# Side-chain swaps in a minibinder against MntR

The target is the bacterial transcriptional regulator MntR.

Target sequence: MNTEPGGRSDSTQRSAASPKTGGAPDPAFAQRFARTREDHASETAEDYVELIDQLHREQGEARVVDIAARLGVSHVTASRTIARLQKDGLVTARKYRAIFLTELGVALARESRRRHAVVLDFLRALGVGDVQAHLDAEGIEHHTSPETLAAMERFLRGSETR

Starting binder sequence: MKKKFKNLEEAANAFMKYFYEKKGNSVPENDEEALADFEEVFKEFYKKYGERVGLSYEEAKKEFKKLFKEIYIQ

Predicted structure:
Amino acid sequence: MNTEPGGRSDSTQRSAASPKTGGAPDPAFAQRFARTREDHASETAEDYVELIDQLHREQGEARVVDIAARLGVSHVTASRTIARLQKDGLVTARKYRAIFLTELGVALARESRRRHAVVLDFLRALGVGDVQAHLDAEGIEHHTSPETLAAMERFLRGSETR
Amino acid sequence: MKKKFKNLEEAANAFMKYFYEKKGNSVPENDEEALADFEEVFKEFYKKYGERVGLSYEEAKKEFKKLFKEIYIQ
């Protein structure tokens, strides 16, 4: 059982190999490799479908070059992600550049946008400045449970000023 | 000689951008037509930029075709 877990602080674990000792990576952009490669599948999907929906509203079409530019990723990275989203039933790609959301993709984009709005409004209500609130909302929204979002919503209703 | 791409990923990105510029408004009817588009554009790309790729024609074609299939044939 690799068990794990580092079994010294958290006893709720199922299984894990103990991590091997190693030096911490440098905090440069390159250090985001592990996070990008392993943790991003679902949060990447949410970011992409939300952006595709936004591009359709703003300019009438969603193109890979626009997605790559907006997300700060290479054209190849964006193209590979779109191909995966198509396999997952979230988008369809007609013509080499025309990307459309499926019904499932629209639903995911709508929920992602709703979650973003709630988190952003909560951070603003805490007094976080606009620029930082937007940055932090992007980092937080994909990892916020339904329970936490509901708590944020209740807080906002109690503090909302009209 | 022109400056080489830094690595295969950069070269592949350059190819896919070039492909998109050439064929981005096309609608292939099936996988065979899409692969024919790949062959046409890759030949032109390699003629123009092949010295910067750092792989032979056949090696680069194999690697870029694998990427192209991952994106468009799936």

All structures and binding changes here are computed predictions, not laboratory measurements.

## Step 1

Q: How would binding shift if the binder took on Phe68 to Asp?

A: It would likely weaken. Phe68 only grazes target Tyr96, yet with Asp the binder cannot be placed reliably. A charge may disturb the binder's own packing here. The starting design remains the current lead.

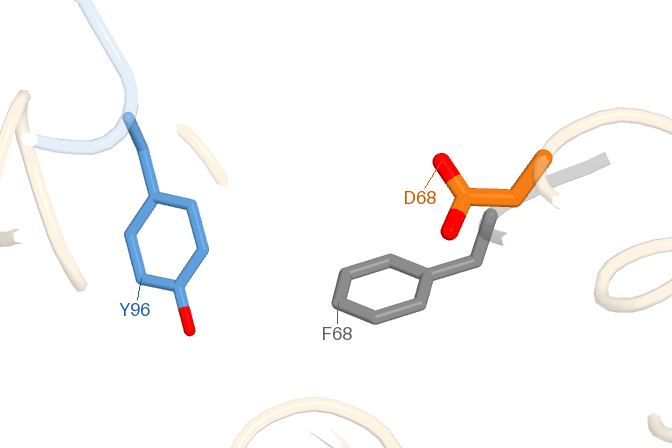
Phe68 to Asp overlaid on the earlier pose beside target Tyr96, with the old side chain gray, the new one orange and the target blue. The close-ups each come from a single predicted structure, whose polar contacts are dashed; the text follows the consensus of the predictions, so the two can differ.

## Step 2

Q: Should I prioritize Gln74 to Phe when choosing binders to make?

A: No, predicted binding falls. The binder's terminal Gln74 hydrogen-bonds to target Lys87. A Phe side chain cannot make that bond, which may be why the docking becomes uncertain.

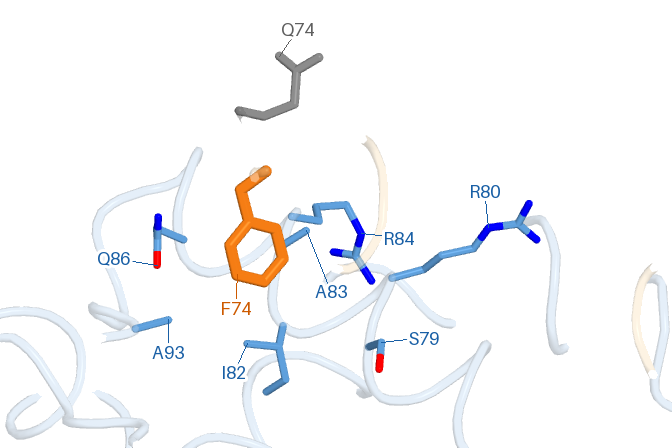
Gln74 to Phe overlaid on the earlier pose, near target Arg80, Ala83 and Gln86.

## Step 3

Q: Does the Ile71 to Tyr variant gain or lose affinity?

A: It is predicted to lose affinity. Ile71, on binder helix 3, rests against target Ser79 and Arg80. The variant has no dependable pose, perhaps because the ring is too large for this spot.

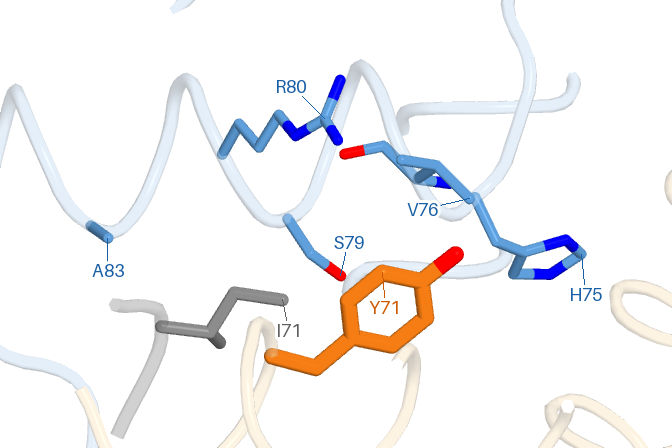
Ile71 to Tyr near target Ser79, Arg80 and Ala83.

## Step 4

Q: Would Tyr72 to Phe hurt how this binder sticks?

A: No, it is predicted to help greatly, and this becomes the current lead. Binder Tyr72 lies against target Tyr96 and hydrogen-bonds to its backbone. Phe gives up that bond but keeps the packing, adding contact and a backbone hydrogen bond with target Lys95. Binder Ser26 eases off Tyr96. Removing the hydroxyl may let the ring settle more comfortably against this target loop.

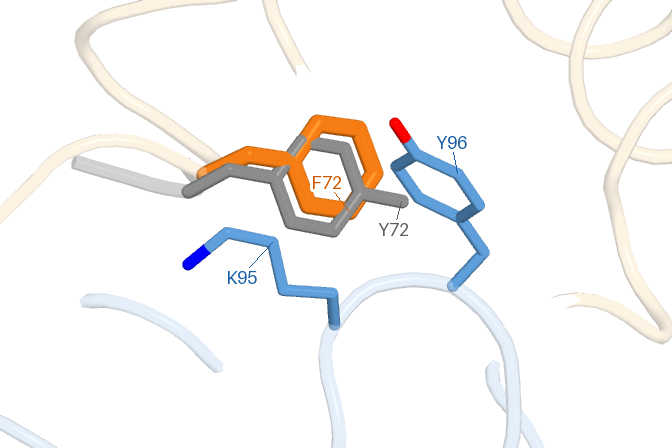
Tyr72 to Phe beside target Lys95 and Tyr96.

## Step 5

Q: Briefly: what do Lys23 to Leu, Pro28 to Met and Phe72 to Gln do to binding?

A: They are predicted to impair it badly. All three original residues touch target Tyr96, and Pro28 and Phe72 also meet target Lys95. No convincing complex forms, possibly because the packing around that loop is disrupted.

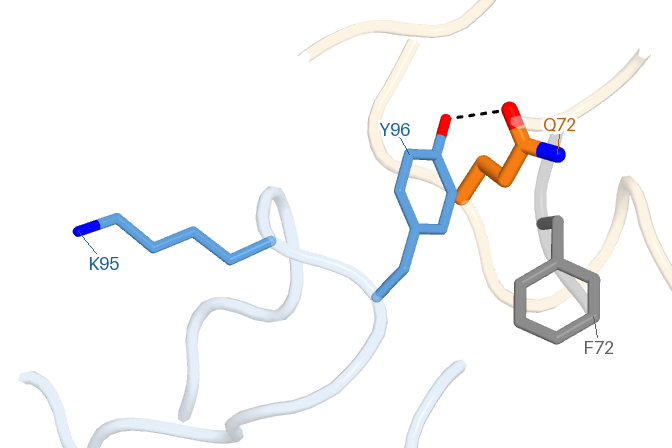
Phe72 to Gln beside target Lys95 and Tyr96.

## Step 6

Q: Is the variant with Ala34 to Leu, Asp37 to Tyr and Phe72 to Met predicted to bind more strongly?

A: No, it appears far weaker, with no reliable placement. In the current lead, Ala34 touches target Lys95, Asp37 hydrogen-bonds to target Tyr96, and Phe72 contacts both. Losing the carboxylate or the Phe ring could matter, but their effects cannot be separated.

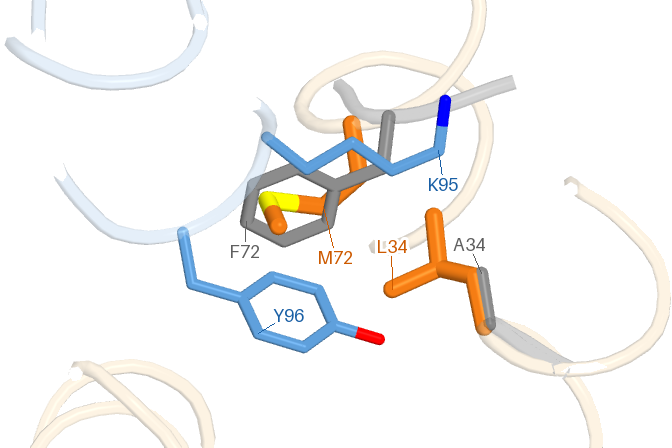
Phe72 to Met and Ala34 to Leu overlaid on the earlier pose, by target Lys95 and Tyr96.

## Step 7

Q: How would binding shift with Ser26 to Phe and Ile71 to Trp?

A: It would probably weaken sharply. Binder Ser26 brushes target Tyr96 and Arg97, while Ile71 sits on target Ser79. The variant's pose is unresolved, and the bulky rings may crowd the interface.

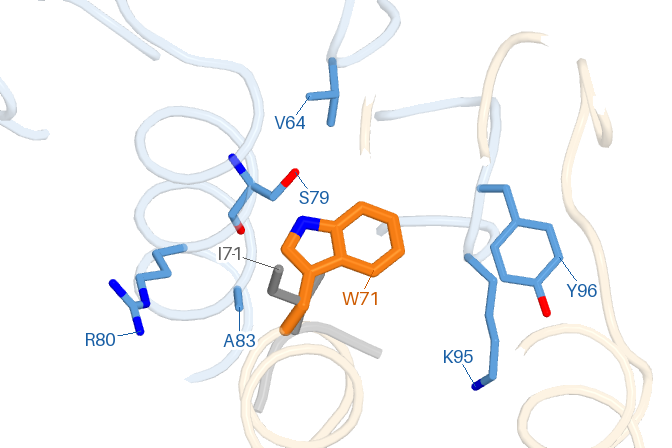
Ile71 to Trp overlaid on the earlier pose, near target Ser79, Arg80 and Tyr96.

## Step 8

Q: Should I prioritize Asn25 to Asp, Val27 to Thr and Glu51 to Asp?

A: Yes, predicted binding rises, and all three enter the current lead. In the binder's loop, Asn25 only skims target Arg63 and Arg97, whereas negatively charged Asp forms a salt bridge with Arg97. Position 27 moves from target Arg94 to Lys95, where Thr hydrogen-bonds to the backbone. Binder Ser26 gains a backbone bond with target Tyr96, though binder Asp31 loses its salt bridge to Lys95. Position 51 makes no lasting target contact, so the loop swaps are the likelier contributors.

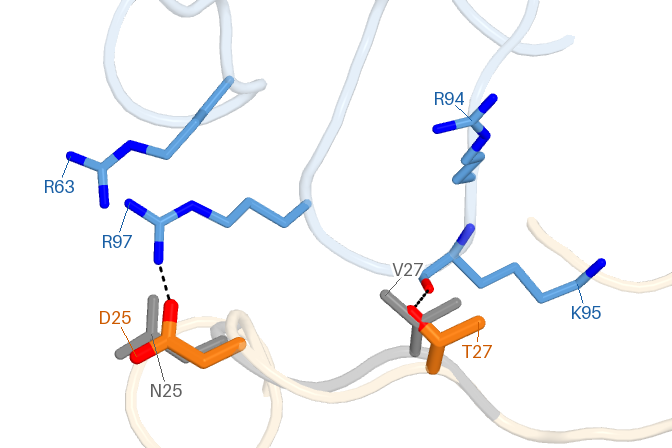
Val27 to Thr and Asn25 to Asp with target Arg63, Arg94, Lys95 and Arg97.

## Step 9

Q: Does a variant with Asn13 to Asp and Ala34 to Tyr gain or lose affinity?

A: It is predicted to gain, and both swaps join the current lead. Binder Asn13 hydrogen-bonds to target Ser74. Asp instead bonds to target His75 and the backbone of His75 and Val76. These begin a helix, where exposed amides generally welcome a negative charge. Binder Tyr34 leans on target Tyr96, which Ala hardly reaches.

Binder Gly24 also gains backbone bonds with target Tyr96 and Arg97, and binder Tyr20 meets Arg97, while some contacts with target Lys95 disappear. Either swap, or both, could be responsible.

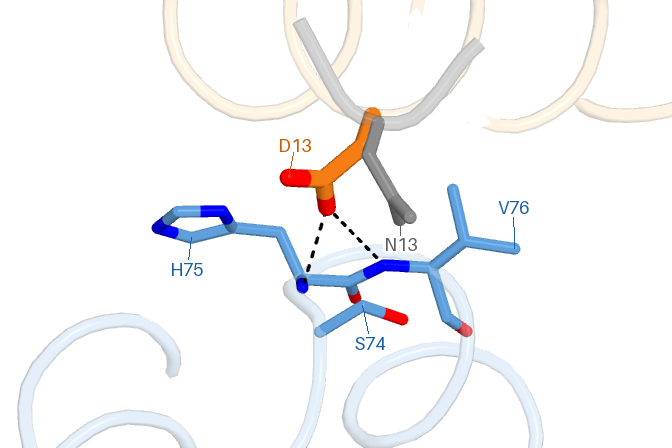
Asn13 to Asp beside target Ser74, His75 and Val76.

## Step 10

Q: Would Asp13 to Asn with Phe72 to Tyr hurt binding?

A: Yes, this double reversal is predicted to hurt greatly. Asn13 keeps the bonds to the target backbone but loses the other contacts with target Ser74 and His75. Tyr72 still meets target Tyr96. Binder Tyr20 and Ser26 lose their hydrogen bonds to target Ser79 and Tyr96, respectively, suggesting that small chemical changes spread across this interface.

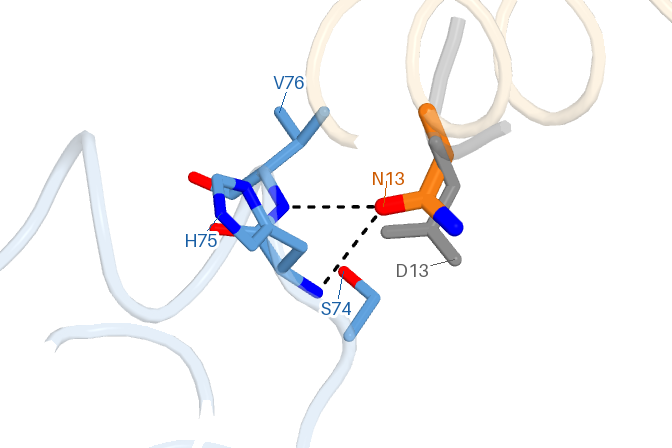
Asp13 to Asn beside target Ser74, His75 and Val76.

## Step 11

Q: Briefly: how do Ala12 to Leu, Asp37 to Glu and Ile71 to Trp affect binding?

A: They impair predicted binding severely. The original residues lie by target Val76, Tyr96 and Ser79, respectively. Every replacement is larger, so crowding may explain why no clear pose emerges.

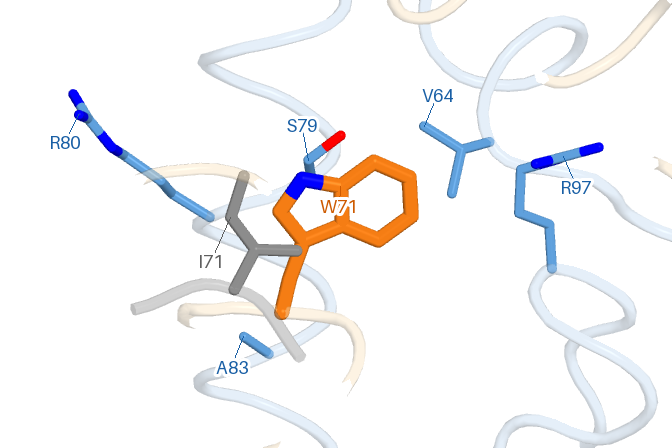
Ile71 to Trp near target Val64, Ser79 and Arg80.

## Step 12

Q: Is the Ala12 to Trp variant predicted to bind more strongly?

A: No, it appears much weaker. Ala12, on binder helix 1, scarcely reaches target Val76, and Trp leaves the docking uncertain. Light contact need not mean there is room for a large ring.

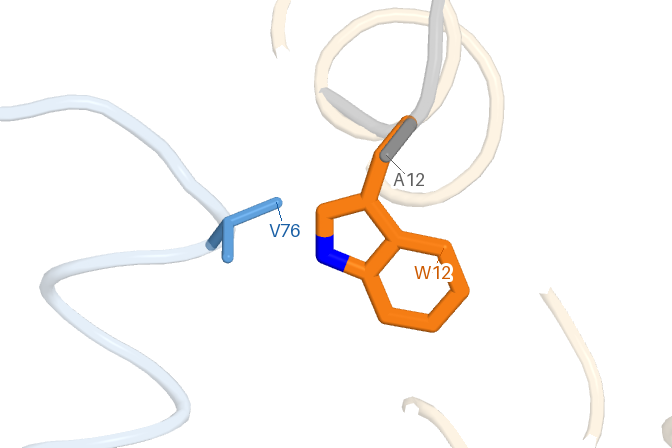
Ala12 to Trp overlaid on the earlier pose, near target Val76.

## Step 13

Q: How would binding shift with Met16 to Ile, Asp25 to Pro and Ser26 to Ala?

A: It would likely weaken a great deal. The binder docks differently, with position 16 moving from target Val76 to His75. Its loop loses the salt bridge to target Arg97 and Ser26's backbone bond with target Tyr96. New contacts from Pro25 and Ala26 to target Arg63 apparently do not compensate.

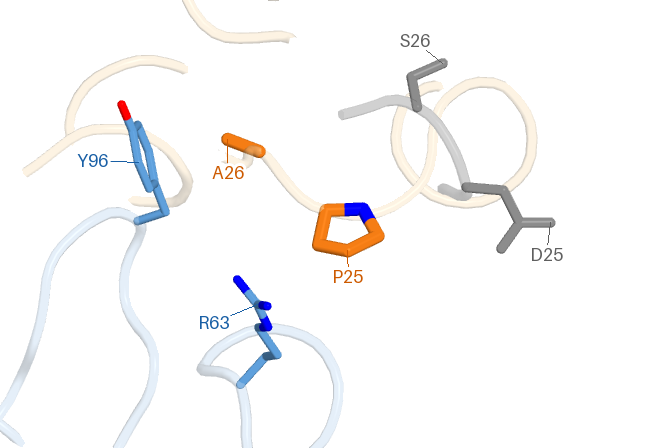
Ser26 to Ala and Asp25 to Pro near target Arg63 and Tyr96, with the old binder overlaid on the new pose.

## Step 14

Q: Should I prioritize Asp25 to Glu?

A: No, predicted binding falls. Glu keeps the salt bridge with target Arg97, but backbone bonds from binder Gly24 to Arg97 and binder Ser26 to target Tyr96 vanish. The longer side chain may push the loop out of alignment.

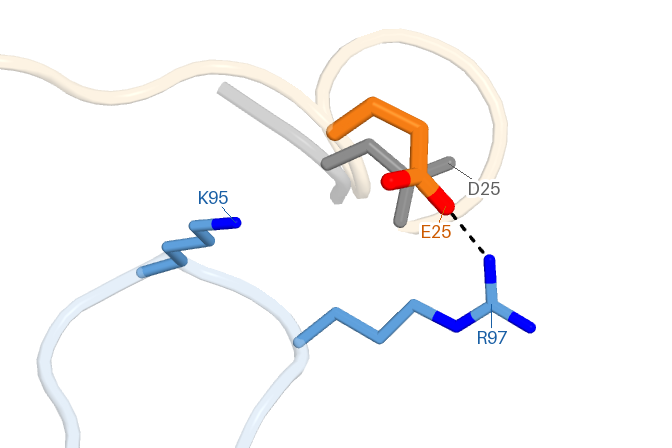
Asp25 to Glu with target Lys95 and Arg97.

## Step 15

Q: Does a variant with Lys17 to Thr and Glu70 to Ile gain or lose affinity?

A: It is expected to lose heavily. Binder Lys17 lies against target His75, and Glu70 forms a salt bridge with target Arg80. Ile cannot pair with that charge, and beta-branched replacements may strain the helices. The variant has no trustworthy pose.

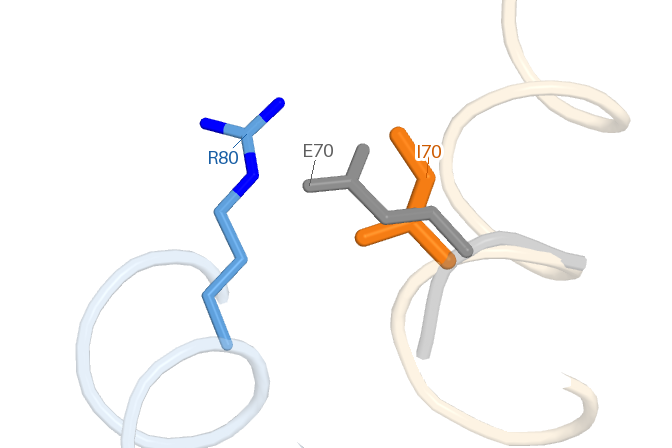
Glu70 to Ile overlaid on the earlier pose, beside target Arg80.

## Step 16

Q: Would Phe19 to Arg hurt how the binder sticks?

A: Yes, it is predicted to hurt badly. Phe19, on binder helix 1, presses against target Tyr96. With Arg the binder finds no settled position, suggesting that a flexible, charged chain cannot replace this nonpolar ring.

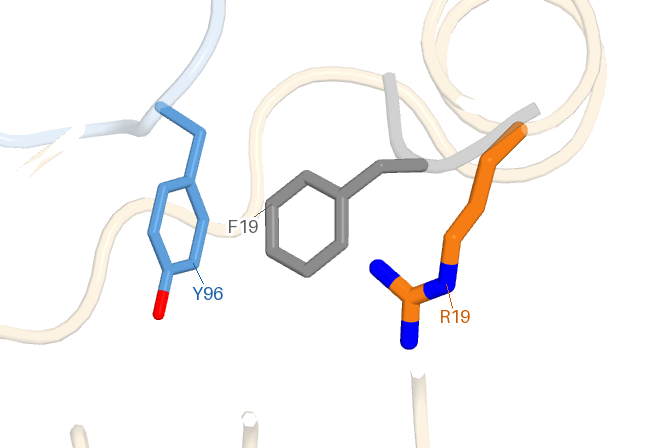
Phe19 to Arg overlaid on the earlier pose, beside target Tyr96.

## Step 17

Q: Briefly: Asp13 to His plus Leu67 to Phe, and binding?

A: Predicted binding is greatly impaired. His removes the negative charge facing target His75 and Val76, while Phe enlarges a side chain already touching Val76. Either could account for the uncertain docking.

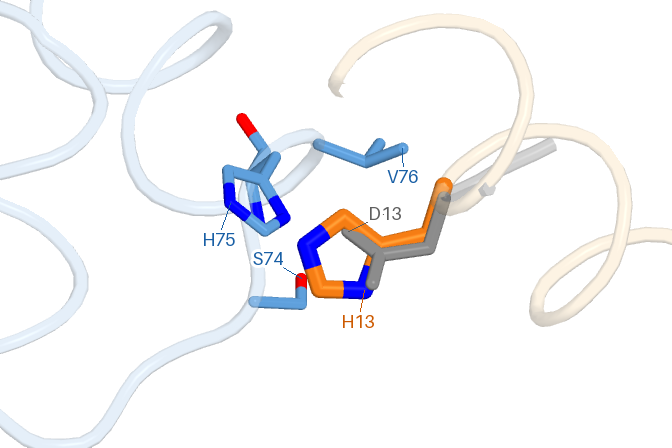
Asp13 to His overlaid on the earlier pose, by target Ser74, His75 and Val76.

## Step 18

Q: Is the variant with Lys23 to Leu and Asp37 to Pro predicted to bind more strongly?

A: No, it appears far weaker. Leu23 retains contact with target Tyr96, but Pro37 loses the hydrogen bond to it and may distort binder helix 2. Binder Tyr20, Gly24 and Thr27 also lose contacts along that target loop.

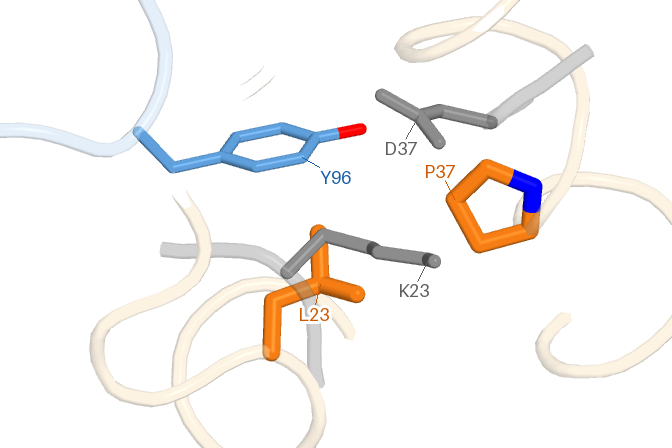
Asp37 to Pro and Lys23 to Leu around target Tyr96.

## Step 19

Q: How would binding shift with Lys17 to Gln and Phe72 to Ile?

A: It would probably weaken sharply. Gln17 still touches target His75, and Ile72 still touches target Tyr96. However, binder Gly24 and Ser26 lose their backbone bonds to Tyr96, so the replacements may support the loop pairing less well.

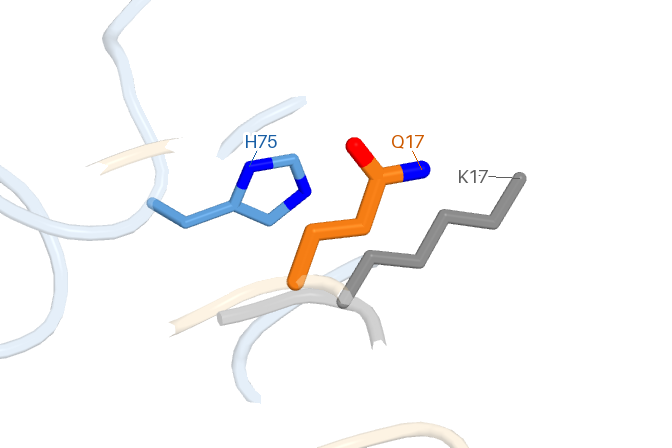
Lys17 to Gln beside target His75.

## What the predictions favor

The best design is the current lead from step 9, predicted to bind far better than the start. It carries Asn13 to Asp, Asn25 to Asp, Val27 to Thr, Ala34 to Tyr, Glu51 to Asp and Tyr72 to Phe.

Final binder sequence: MKKKFKNLEEAADAFMKYFYEKKGDSTPENDEEYLADFEEVFKEFYKKYGDRVGLSYEEAKKEFKKLFKEIFIQ

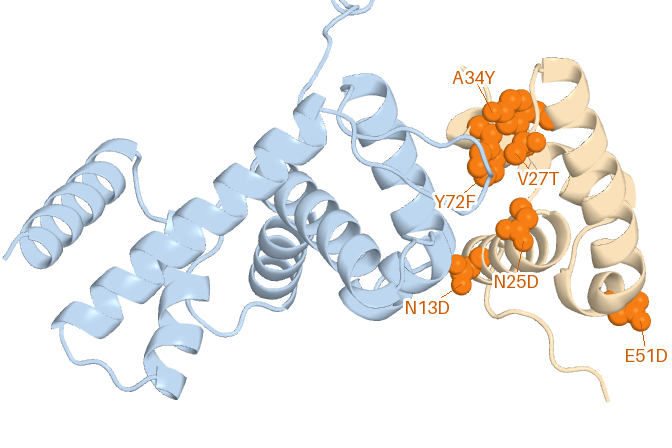
The final complex, with the target pale blue, the binder pale orange and the changed side chains as orange spheres.

The predictions favor surrounding target Tyr96 with rings: binder Phe19, Tyr20, Tyr34, Phe68 and Phe72, with Asp37 supplying a hydrogen bond. Phe over Tyr at 72 is the only gain traced to a single swap.

They also favor acidic binder residues at the polar sites: Asp13 at the helix start formed by target His75 and Val76, Asp25 at target Arg97, and Glu70 at target Arg80. Support for Asp13 and Glu70 comes only from combined swaps. At 25, Asp is preferred to Glu, seemingly because it preserves the backbone bonds from binder Gly24 and Ser26 to the target loop.

On the binder, the predictions argue against large rings at 12 and 71, Arg at 19, Asp at 68 and Phe at 74, as well as the combinations that put Pro at 25 or 37 or replace Phe72.